An antibody Fv against a DUF7574 domain-containing protein

Our target is a DUF7574 domain-containing protein from a marine sediment metagenome. Its site combines a helical surface rich in lysine and arginine with a strand and nearby loops.

Target sequence: MAGNIYYSPEDFGLKVFAMAEKEPDYDFSMFVVWVDGEGMLFYAEDSGCSCPSPFEDIRHITQLLRIGDDRFGLESFYQTLSAWKEWNEGVSTDYLRRKVREHMEKRSG

Starting Fv: VH: EVQLQQSGPVLVKPGASVKISCKASGYTDEDDSMHWVRQSNGKSLEWIGRIDTEDGSASYKHNFKDKASLTVDKSSSTAYMELHSLTSEDSAVYYCARDWHEYWGQGTTLTVSS VL: QAVVTQESALTTSPGETVTLTCRSSTGAVINGHDMNWVQEKPDHLFTGLIAGDTNRVPGVPARFSGSLIGDKAALTITGAQTEDEAIYFCALIGHSLDVFGGGTKLTVL

Modelled complex:
């Protein structure tokens, strides 16, 4: 039985690659990017009160969104991240965007 | 390559405000932030805040929220930091930095003295 | 808030290998956050050395390498040279704010 995908990503063959998160208050909001052993990137966002663990409803890697190797996949990721940032003002996503961009450039080369 | 040129040293009296500029050249179109950092007494570095060079949104360390105001002028590739209500404790060297501290300006020395 | 801790001072000799360490009080290095390394030389000359824990900034000599050792980020200088005498800062790249360590003064005698 796999553990939590954020706290034990290795149970899914993943590592946490990059993330952005709102400073904790009475709730949490986070955007996480994972990487597998082949260099594929997967992402999801989650939010809630401080009681439940983040991402506790994710039991399979197929429940994550994947960044495809084409321009469309990367544009979908940016659109999703930008939408998340609109609800999480004050949180910078610039570093996360840079890491993903640089990683995807290496893959296409 | 990225190069950052800051405005020159400033000597002011307590209570004044100053505006420090940081002009970038060799810039790419990437979504990078301009960071501001100060060094007091030649010792530790304090991160002040960052500003997104595309949309102008800024984030500040809590203790600088009332001290600093960050802006950017995209047409001139110049970022600005305005410092308010200066005291002698604000005397320091102030730096702009890009690409998460990979590239640094030369520093702007601020002296607040009566 | 995170506190980033570094050795205050280290002494080495030309040709020796020296390792500087950097630890976040929150353990954020293993949660998808990066630790970057910066060198300060005399006359306030700041130069980025390592980004993303391990990636050497273009133009940085090959004797500088970054790594993760347990819960610490490490900067290793293999074959230290007299011009490496400097202050070395690490910076934790945070979600909404960045945190610098106190700096390590490296003396090369």
């Amino acid at each position: 039985m796999a553990g939590n995908i954020y706290y034990s990503p290795e149970d899914f063959g993943l590592k946490v690659f990059a993330m952005a998160e709102k400073e904790p208050d009475y709730d949490f909001s986070m955007f996480v990017v994972w990487v597998d052993g082949e260099g594929m990137l997967f992402y999801a966002e989650d939010s809630g009160c401080s009681c439940p663990s983040p991402f506790e409803d994710i039991r399979h890697i197929t429940q994550l969104l994947r960044i495809g190797d084409d321009r469309f996949g990367l544009e979908s990721f940016y659109q999703t991240l930008s939408a998340w940032k609109e609800w999480n003002e004050g949180v910078s996503t610039d570093y996360l965007r840079r890491k993903v961009r640089e990683h995807m450039e290496k893959r296409s080369g | 390559e990225v190069q950052l040129q800051q405005s020159g040293p400033v000597l002011v009296k307590p209570g004044a405000s100053v505006k420090i500029s940081c002009k970038a050249s060799g810039y790419t179109d990437e979504d990078d932030s301009m960071h501001w950092v100060r060094q007091s007494n030649g010792k530790s570095l304090e991160w002040i805040g960052r500003i997104d060079t595309e949309d102008g949104s800024a984030s500040y360390k809590h203790n600088f929220k009332d001290k600093a105001s960050l802006t950017v002028d995209k047409s001139s590739s110049t970022a600005y930091m305005e410092l308010h209500s200066l005291t002698s404790e604000d005397s320091a060297v102030y730096y702009c930095a890009r690409d998460w501290h990979e590239y640094w300006g030369q520093g702007t020395t601020l002296t607040v003295s009566s | 808030q995170a506190v980033v801790t570094q050795e205050s001072a280290l002494t080495t000799s030309p040709g020796e290998t020296v390792t500087l360490t950097c630890r976040s009080s929150t353990g954020a290095v293993i949660n998808g956050h990066d630790m970057n390394w910066v060198q300060e030389k005399p006359d306030h000359l700041f130069t980025g050395l390592i980004a993303g824990d391990t990636n050497r900034v273009p133009g940085v000599p090959a004797r500088f390498s970054g790594s993760l050792i347990g819960d610490k980020a490490a900067l290793t200088i293999t074959g230290a040279q007299t011009e490496d005498e400097a202050i070395y800062f690490c910076a934790l790249i945070g979600h909404s704010l960045d945190v610098f360590g106190g700096g390590t003064k490296l003396t090369v005698l």

Numbering is sequential along each chain, with no antibody scheme applied. Every structure and binding effect here is computed, not measured.

We begin with heavy-chain p.Glu30Tyr, p.Asp52Phe and p.Asp99Gly. Glu30 and Asp99 graze target Arg101 and Arg98 respectively, while Asp52 salt-bridges target Lys85 but sits near the like-charged Asp94. The model says these substitutions weaken the interface. It cannot place the variant reliably, so contacts offer no explanation, and we keep the starting design.

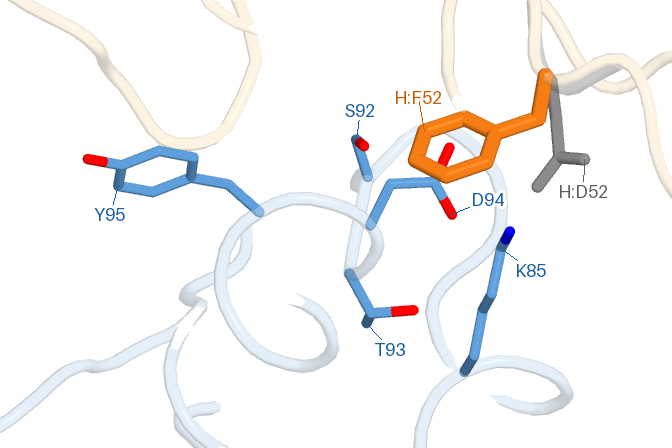
Heavy-chain p.Asp52Phe laid onto the earlier pose near target Lys85 and Asp94, with the old side chain gray, the new one orange and target residues blue. Here and below, any dashes link polar atoms that lie close in one sampled model; the text counts only contacts that most of the models share.

Next come heavy-chain p.Ser57Thr and light-chain p.His33Tyr, where the old residues only brush target Lys85 and Met19 respectively. Once they are made, the predicted interaction is greatly strengthened, and this becomes the working design. Thr57 hydrogen-bonds to target Lys85 and packs against Ser92, and heavy-chain Arg50 gains a salt bridge to target Asp94. Tyr33 makes no lasting contact, so threonine, with its hydroxyl and extra methyl, is the likelier contributor.

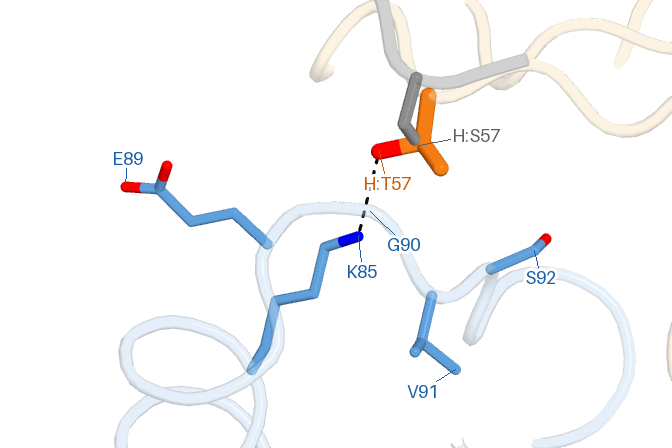
Heavy-chain p.Ser57Thr near target Lys85 and Ser92, with the old binder laid onto the new pose.

Now take light-chain p.Gly32Leu and p.Ile93Glu. Gly32 lightly touches target Val16, Phe17 and Lys99, and Ile93 rests on target Tyr95. After these substitutions, we expect a large loss in affinity. No dependable pose emerges; leucine may crowd the strand, or glutamate may put a charge where a nonpolar contact belongs.

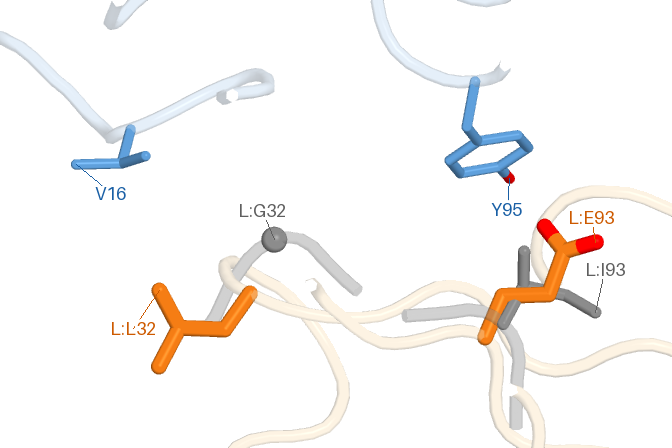
Light-chain p.Ile93Glu and p.Gly32Leu laid onto the earlier pose, with target Val16 and Tyr95.

This round combines heavy-chain p.Asp31Tyr and p.Ser33Thr with light-chain p.Gly32Val. Asp31 salt-bridges target Arg97 and Arg101, Ser33 hydrogen-bonds to target Asp94, and Gly32 skims the strand. The model says the interface is much weaker. The pose is again uncertain, and lost charge pairing or added bulk could be responsible.

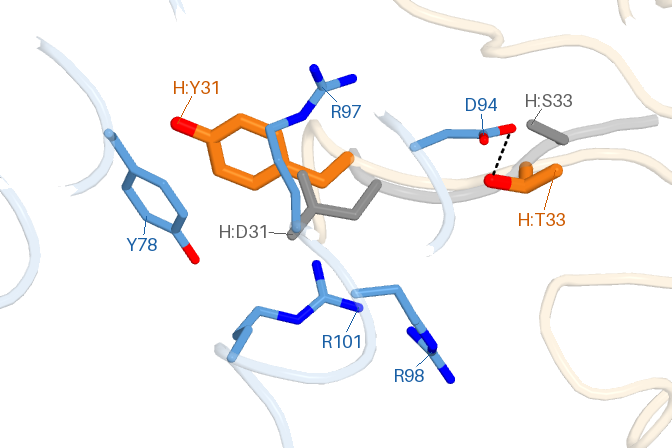
Heavy-chain p.Asp31Tyr and p.Ser33Thr, with target Asp94, Arg97 and Arg101.

Consider light-chain p.Asp34Phe and p.His95Met. Asp34 hydrogen-bonds to target Tyr95 and salt-bridges Lys99; His95 packs against target Met19 and hydrogen-bonds to Glu21. Once both are made, the modelled interaction is severely undermined. We have no trustworthy pose, but neither nonpolar replacement could reproduce those polar bonds.

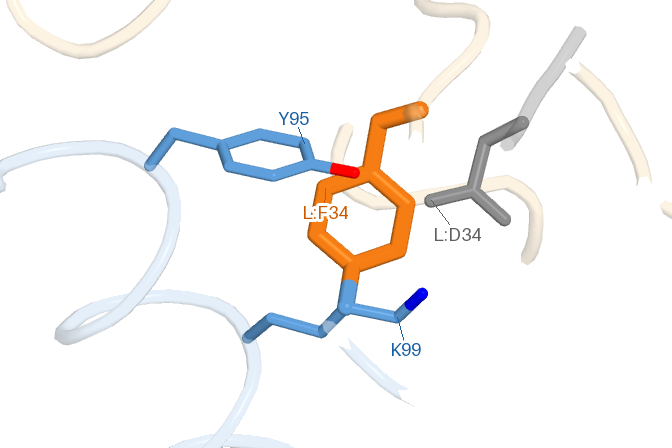
Light-chain p.Asp34Phe, with target Tyr95 and Lys99.

We turn to heavy-chain p.Glu30Thr, at a position without a steady contact, and light-chain p.Ile93Gly, where isoleucine leans on target Tyr95. After these, predicted affinity falls far below that of the working design. Thr30 stays clear of the target, and Gly93 hardly reaches the ring. Losing that nonpolar support is the probable cause.

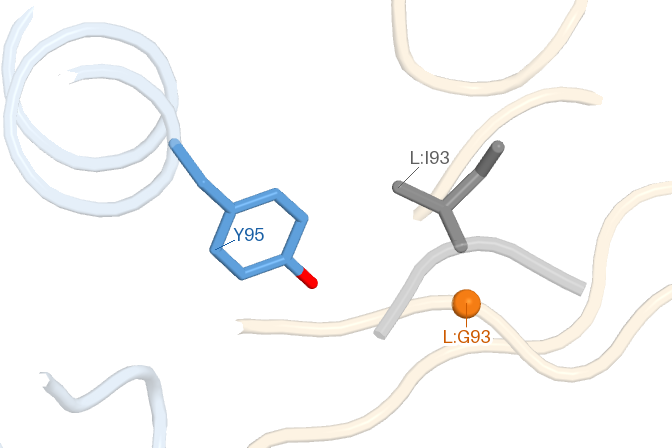
Light-chain p.Ile93Gly beside target Tyr95.

Next are heavy-chain p.Asp29Glu and p.Thr57Gly. Asp29 salt-bridges target Arg101, and Thr57 holds target Lys85 and Ser92. The model says the pair weakens the interface sharply. Glu29 keeps its salt bridge, while Gly57 loses both contacts, which again suggests that the threonine matters.

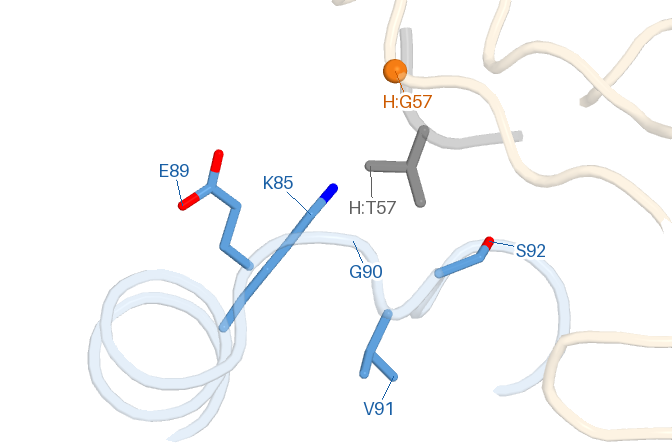
Heavy-chain p.Thr57Gly, with target Lys85 and Ser92.

Now we try heavy-chain p.Asp52Ser and light-chain p.Ile93Val. Asp52 at this point salt-bridges target Arg97, and Ile93 still packs against target Tyr95. Once these are made, the predicted interaction is strengthened, and both enter the working design. Ser52 has no steady partner, Val93 preserves the packing, and light-chain Asn31 and His95 gain contacts with target Tyr6 and Ala20 respectively. Removing an acid near target Asp94 may help, though the two effects cannot be separated.

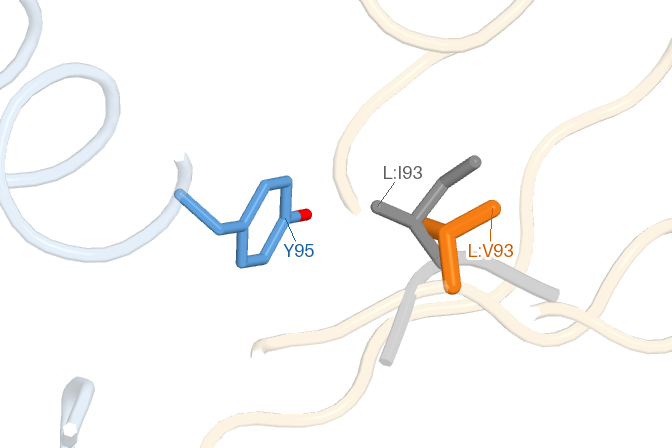
Light-chain p.Ile93Val beside target Tyr95.

Then come heavy-chain p.Asp29Gln and light-chain p.Asn31Gln and p.Gly94Thr. Asp29 now has no stable contact, Asn31 lies against target Tyr6, and Gly94 grazes target Tyr95. After these substitutions, we expect a large loss in affinity. Gln29 hydrogen-bonds to target Arg101, Gln31 moves onto target Lys15 and Val16, and Thr94 adds no contact. Heavy-chain Arg50 lets go of target Asp94, hinting at a shifted fit.

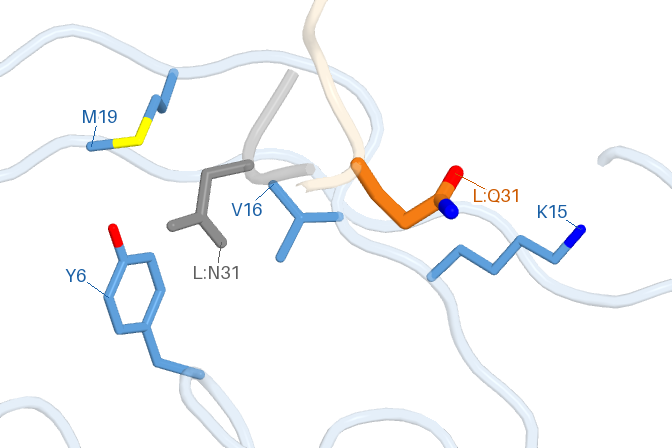
Light-chain p.Asn31Gln, with target Tyr6, Lys15 and Val16.

Take just heavy-chain p.Asp29Gln and light-chain p.Gly94Thr, again replacing an unengaged aspartate and a glycine at the edge of target Tyr95. The model says they weaken the interface. Gln29 packs against target Arg101, but the heavy-chain Arg50 salt bridge is again missing. The loss is milder than before, suggesting that light-chain p.Asn31Gln carried its own cost.

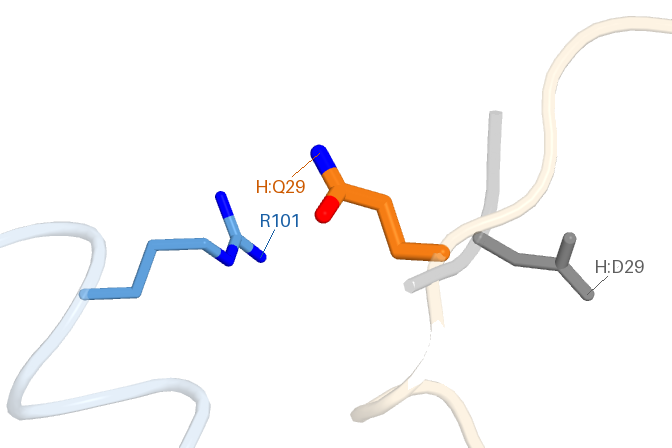
Heavy-chain p.Asp29Gln beside target Arg101.

Here heavy-chain p.Asp29Gln joins p.Thr28Ile and p.Asp99Gly on the same chain. Of the old residues, only Asp99 is engaged, packing and salt-bridging with target Arg98. Once these are made, the modelled interaction is about preserved, and the working design stays. Ile28 makes no contact and Gly99 nearly loses target Arg98. Gln29 bonds to target Arg101 and heavy-chain Asp31 packs against target Arg98, perhaps compensating.

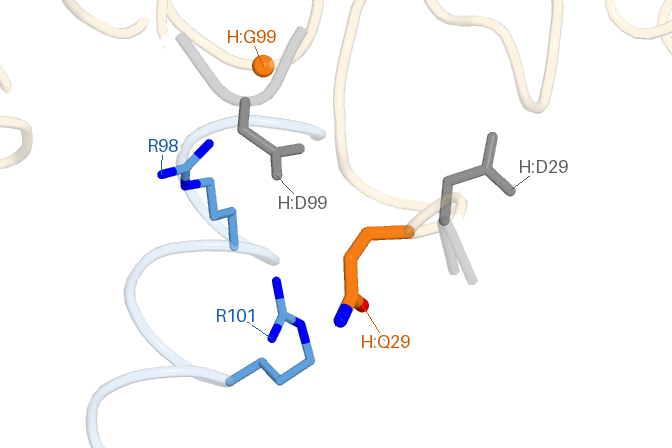
Heavy-chain p.Asp29Gln and p.Asp99Gly, with target Arg98 and Arg101.

We move to heavy-chain p.Ser59Tyr and p.Glu102Tyr with light-chain p.Gly32Arg. Ser59 hydrogen-bonds to target Ser92, Glu102 salt-bridges target Arg98 while near the target's own Glu102, and Gly32 brushes target Val16 and Tyr95. After these, predicted affinity drops steeply. Tyr59 packs against target Ser92, Tyr102 bonds to target Glu102, and Arg32 reaches target Tyr6 and Met19. These contacts apparently cannot repay the lost salt bridge and the broken bond from heavy-chain Thr57 to target Lys85.

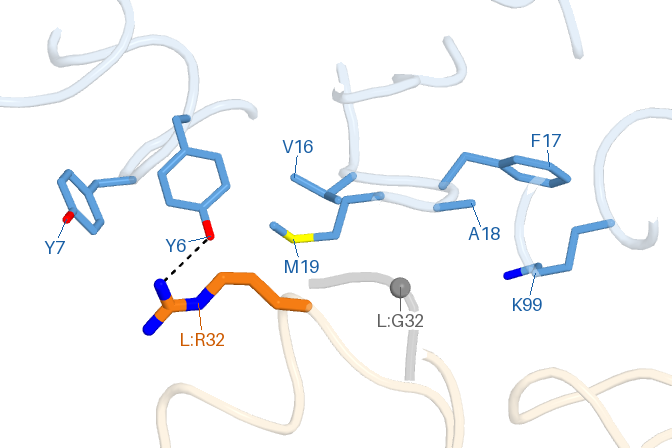
Light-chain p.Gly32Arg, with target Tyr6, Val16 and Met19.

Next, heavy-chain p.Glu30Pro accompanies light-chain p.Gly94Thr. Glu30 has no regular partner, and Gly94 only skims target Tyr95. The model says the interface weakens. Neither new residue adds a contact, so the cause is unclear, although both could restrict the shape of their loops.

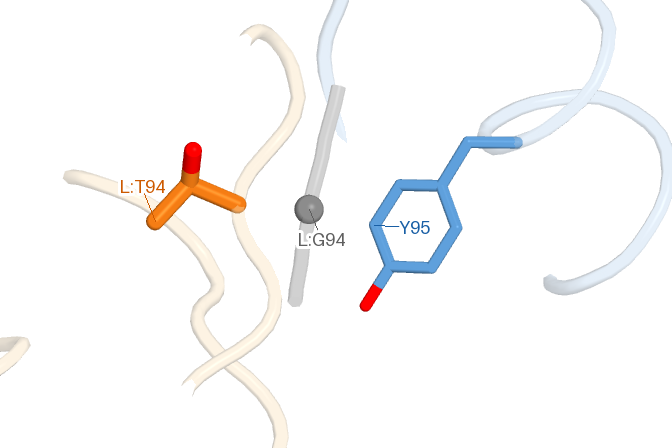
Light-chain p.Gly94Thr beside target Tyr95.

Now light-chain p.Gly94Thr, at the margin of target Tyr95, is paired with heavy-chain p.Asp99Gly, where aspartate binds target Arg98. Once they are made, the predicted interaction is undermined. Both new residues make only glancing contact, and heavy-chain Arg50 releases target Asp94. Every variant carrying Thr94 has lost ground, so this loop may need glycine's flexibility.

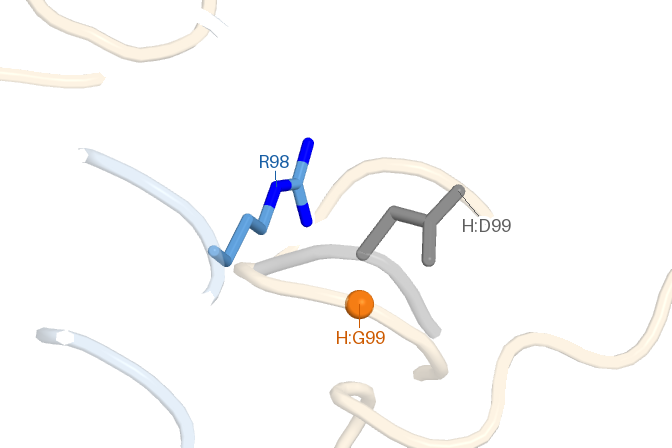
Heavy-chain p.Asp99Gly beside target Arg98.

Consider heavy-chain p.Asp29Gln and p.Asp99Gly with light-chain p.Ile30Thr. Asp99 pairs with target Arg98, while Asp29 and Ile30 lack steady contacts. After these substitutions, we expect a gain in affinity, and all three enter the working design. Gln29 and Thr30 stay off the target, and Gly99 just grazes it. The benefit seems indirect: heavy-chain Asp31 packs against target Arg98 and Arg101, the light-chain Gly32 backbone bonds to target Lys99, and heavy-chain Glu102 no longer crowds target Glu102.

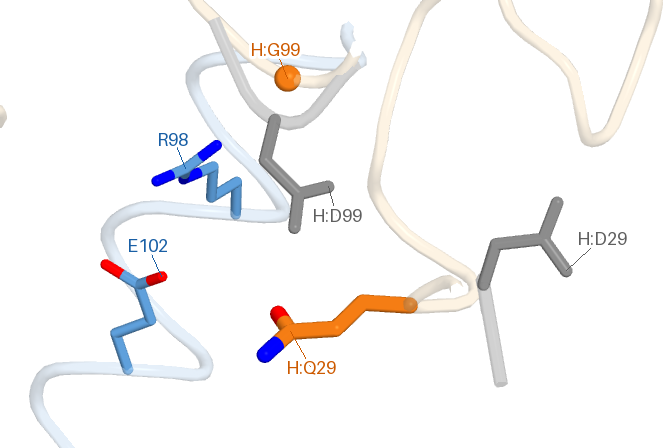
Heavy-chain p.Asp29Gln and p.Asp99Gly, with target Arg98 and Glu102.

We then try heavy-chain p.Asp31Ser and p.Arg50Lys, whose old residues salt-bridge target Arg101 and Asp94 respectively. The model says the interface stays about as strong, so the working design stands. Both bridges disappear, with Ser31 merely brushing target Asp94 and Lys50 target Ser92. A new hydrogen bond from heavy-chain Ser52 to target Asp94 may partly compensate.

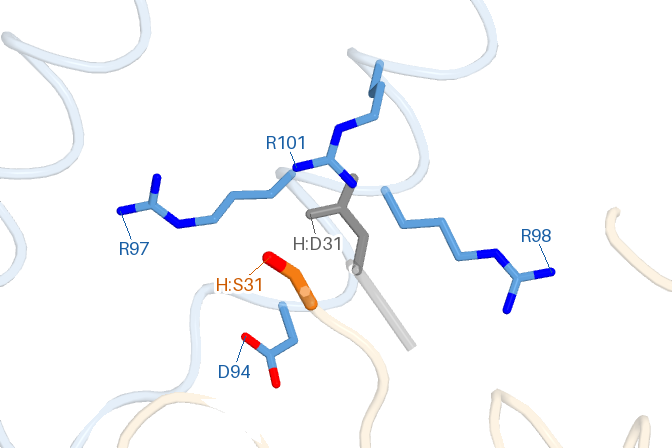
Heavy-chain p.Asp31Ser, with target Asp94, Arg98 and Arg101.

Now take light-chain p.Gly32Met and p.Asp34Gln. The Gly32 backbone bonds to target Lys99, and Asp34 binds both target Lys99 and Tyr95. Once these are made, the modelled interaction is badly undermined. Met32 packs against target Val16 and Met19, and Gln34 keeps the bond to Tyr95, but the salt bridge goes and light-chain Val93 leaves the ring. Lost charge and added bulk may both contribute.

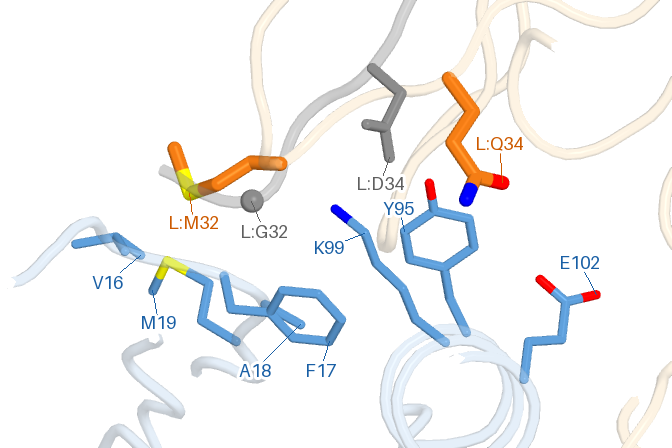
Light-chain p.Gly32Met and p.Asp34Gln, with target Val16, Met19, Tyr95 and Lys99.

The best design therefore carries heavy-chain p.Asp29Gln, p.Asp52Ser, p.Ser57Thr and p.Asp99Gly, and light-chain p.Ile30Thr, p.His33Tyr and p.Ile93Val. It is predicted to bind far better than the start, with a confidently modelled interface.

Final Fv: VH: EVQLQQSGPVLVKPGASVKISCKASGYTQEDDSMHWVRQSNGKSLEWIGRISTEDGTASYKHNFKDKASLTVDKSSSTAYMELHSLTSEDSAVYYCARGWHEYWGQGTTLTVSS VL: QAVVTQESALTTSPGETVTLTCRSSTGAVTNGYDMNWVQEKPDHLFTGLIAGDTNRVPGVPARFSGSLIGDKAALTITGAQTEDEAIYFCALVGHSLDVFGGGTKLTVL

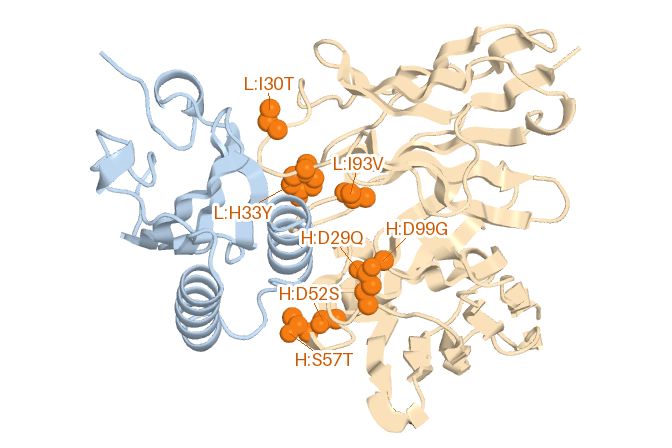
The whole final complex, with the target pale blue, the binder pale orange and side chains that differ from the start as orange spheres.

So what does this target want? The predictions favor nonpolar packing around its Tyr95, from heavy-chain Trp100 and a branched residue such as valine at light-chain 93. They favor acids facing its basic helix: light-chain Asp34 for target Lys99, and heavy-chain Asp32 and Glu102 for target Arg98. Small hydroxyl residues fit, with heavy-chain Thr57 at target Lys85 and Ser92, and heavy-chain Ser33 at target Asp94. Light-chain His95 supplies both packing and a hydrogen bond along the strand.

Some salt bridges appear dispensable, including those from heavy-chain 31, 50, 52 and 99. The predictions argue against enlarging light-chain Gly32 or Gly94, neutralizing light-chain Asp34, or trimming heavy-chain 57 or light-chain 93 to glycine, although each of these was tested only alongside other substitutions.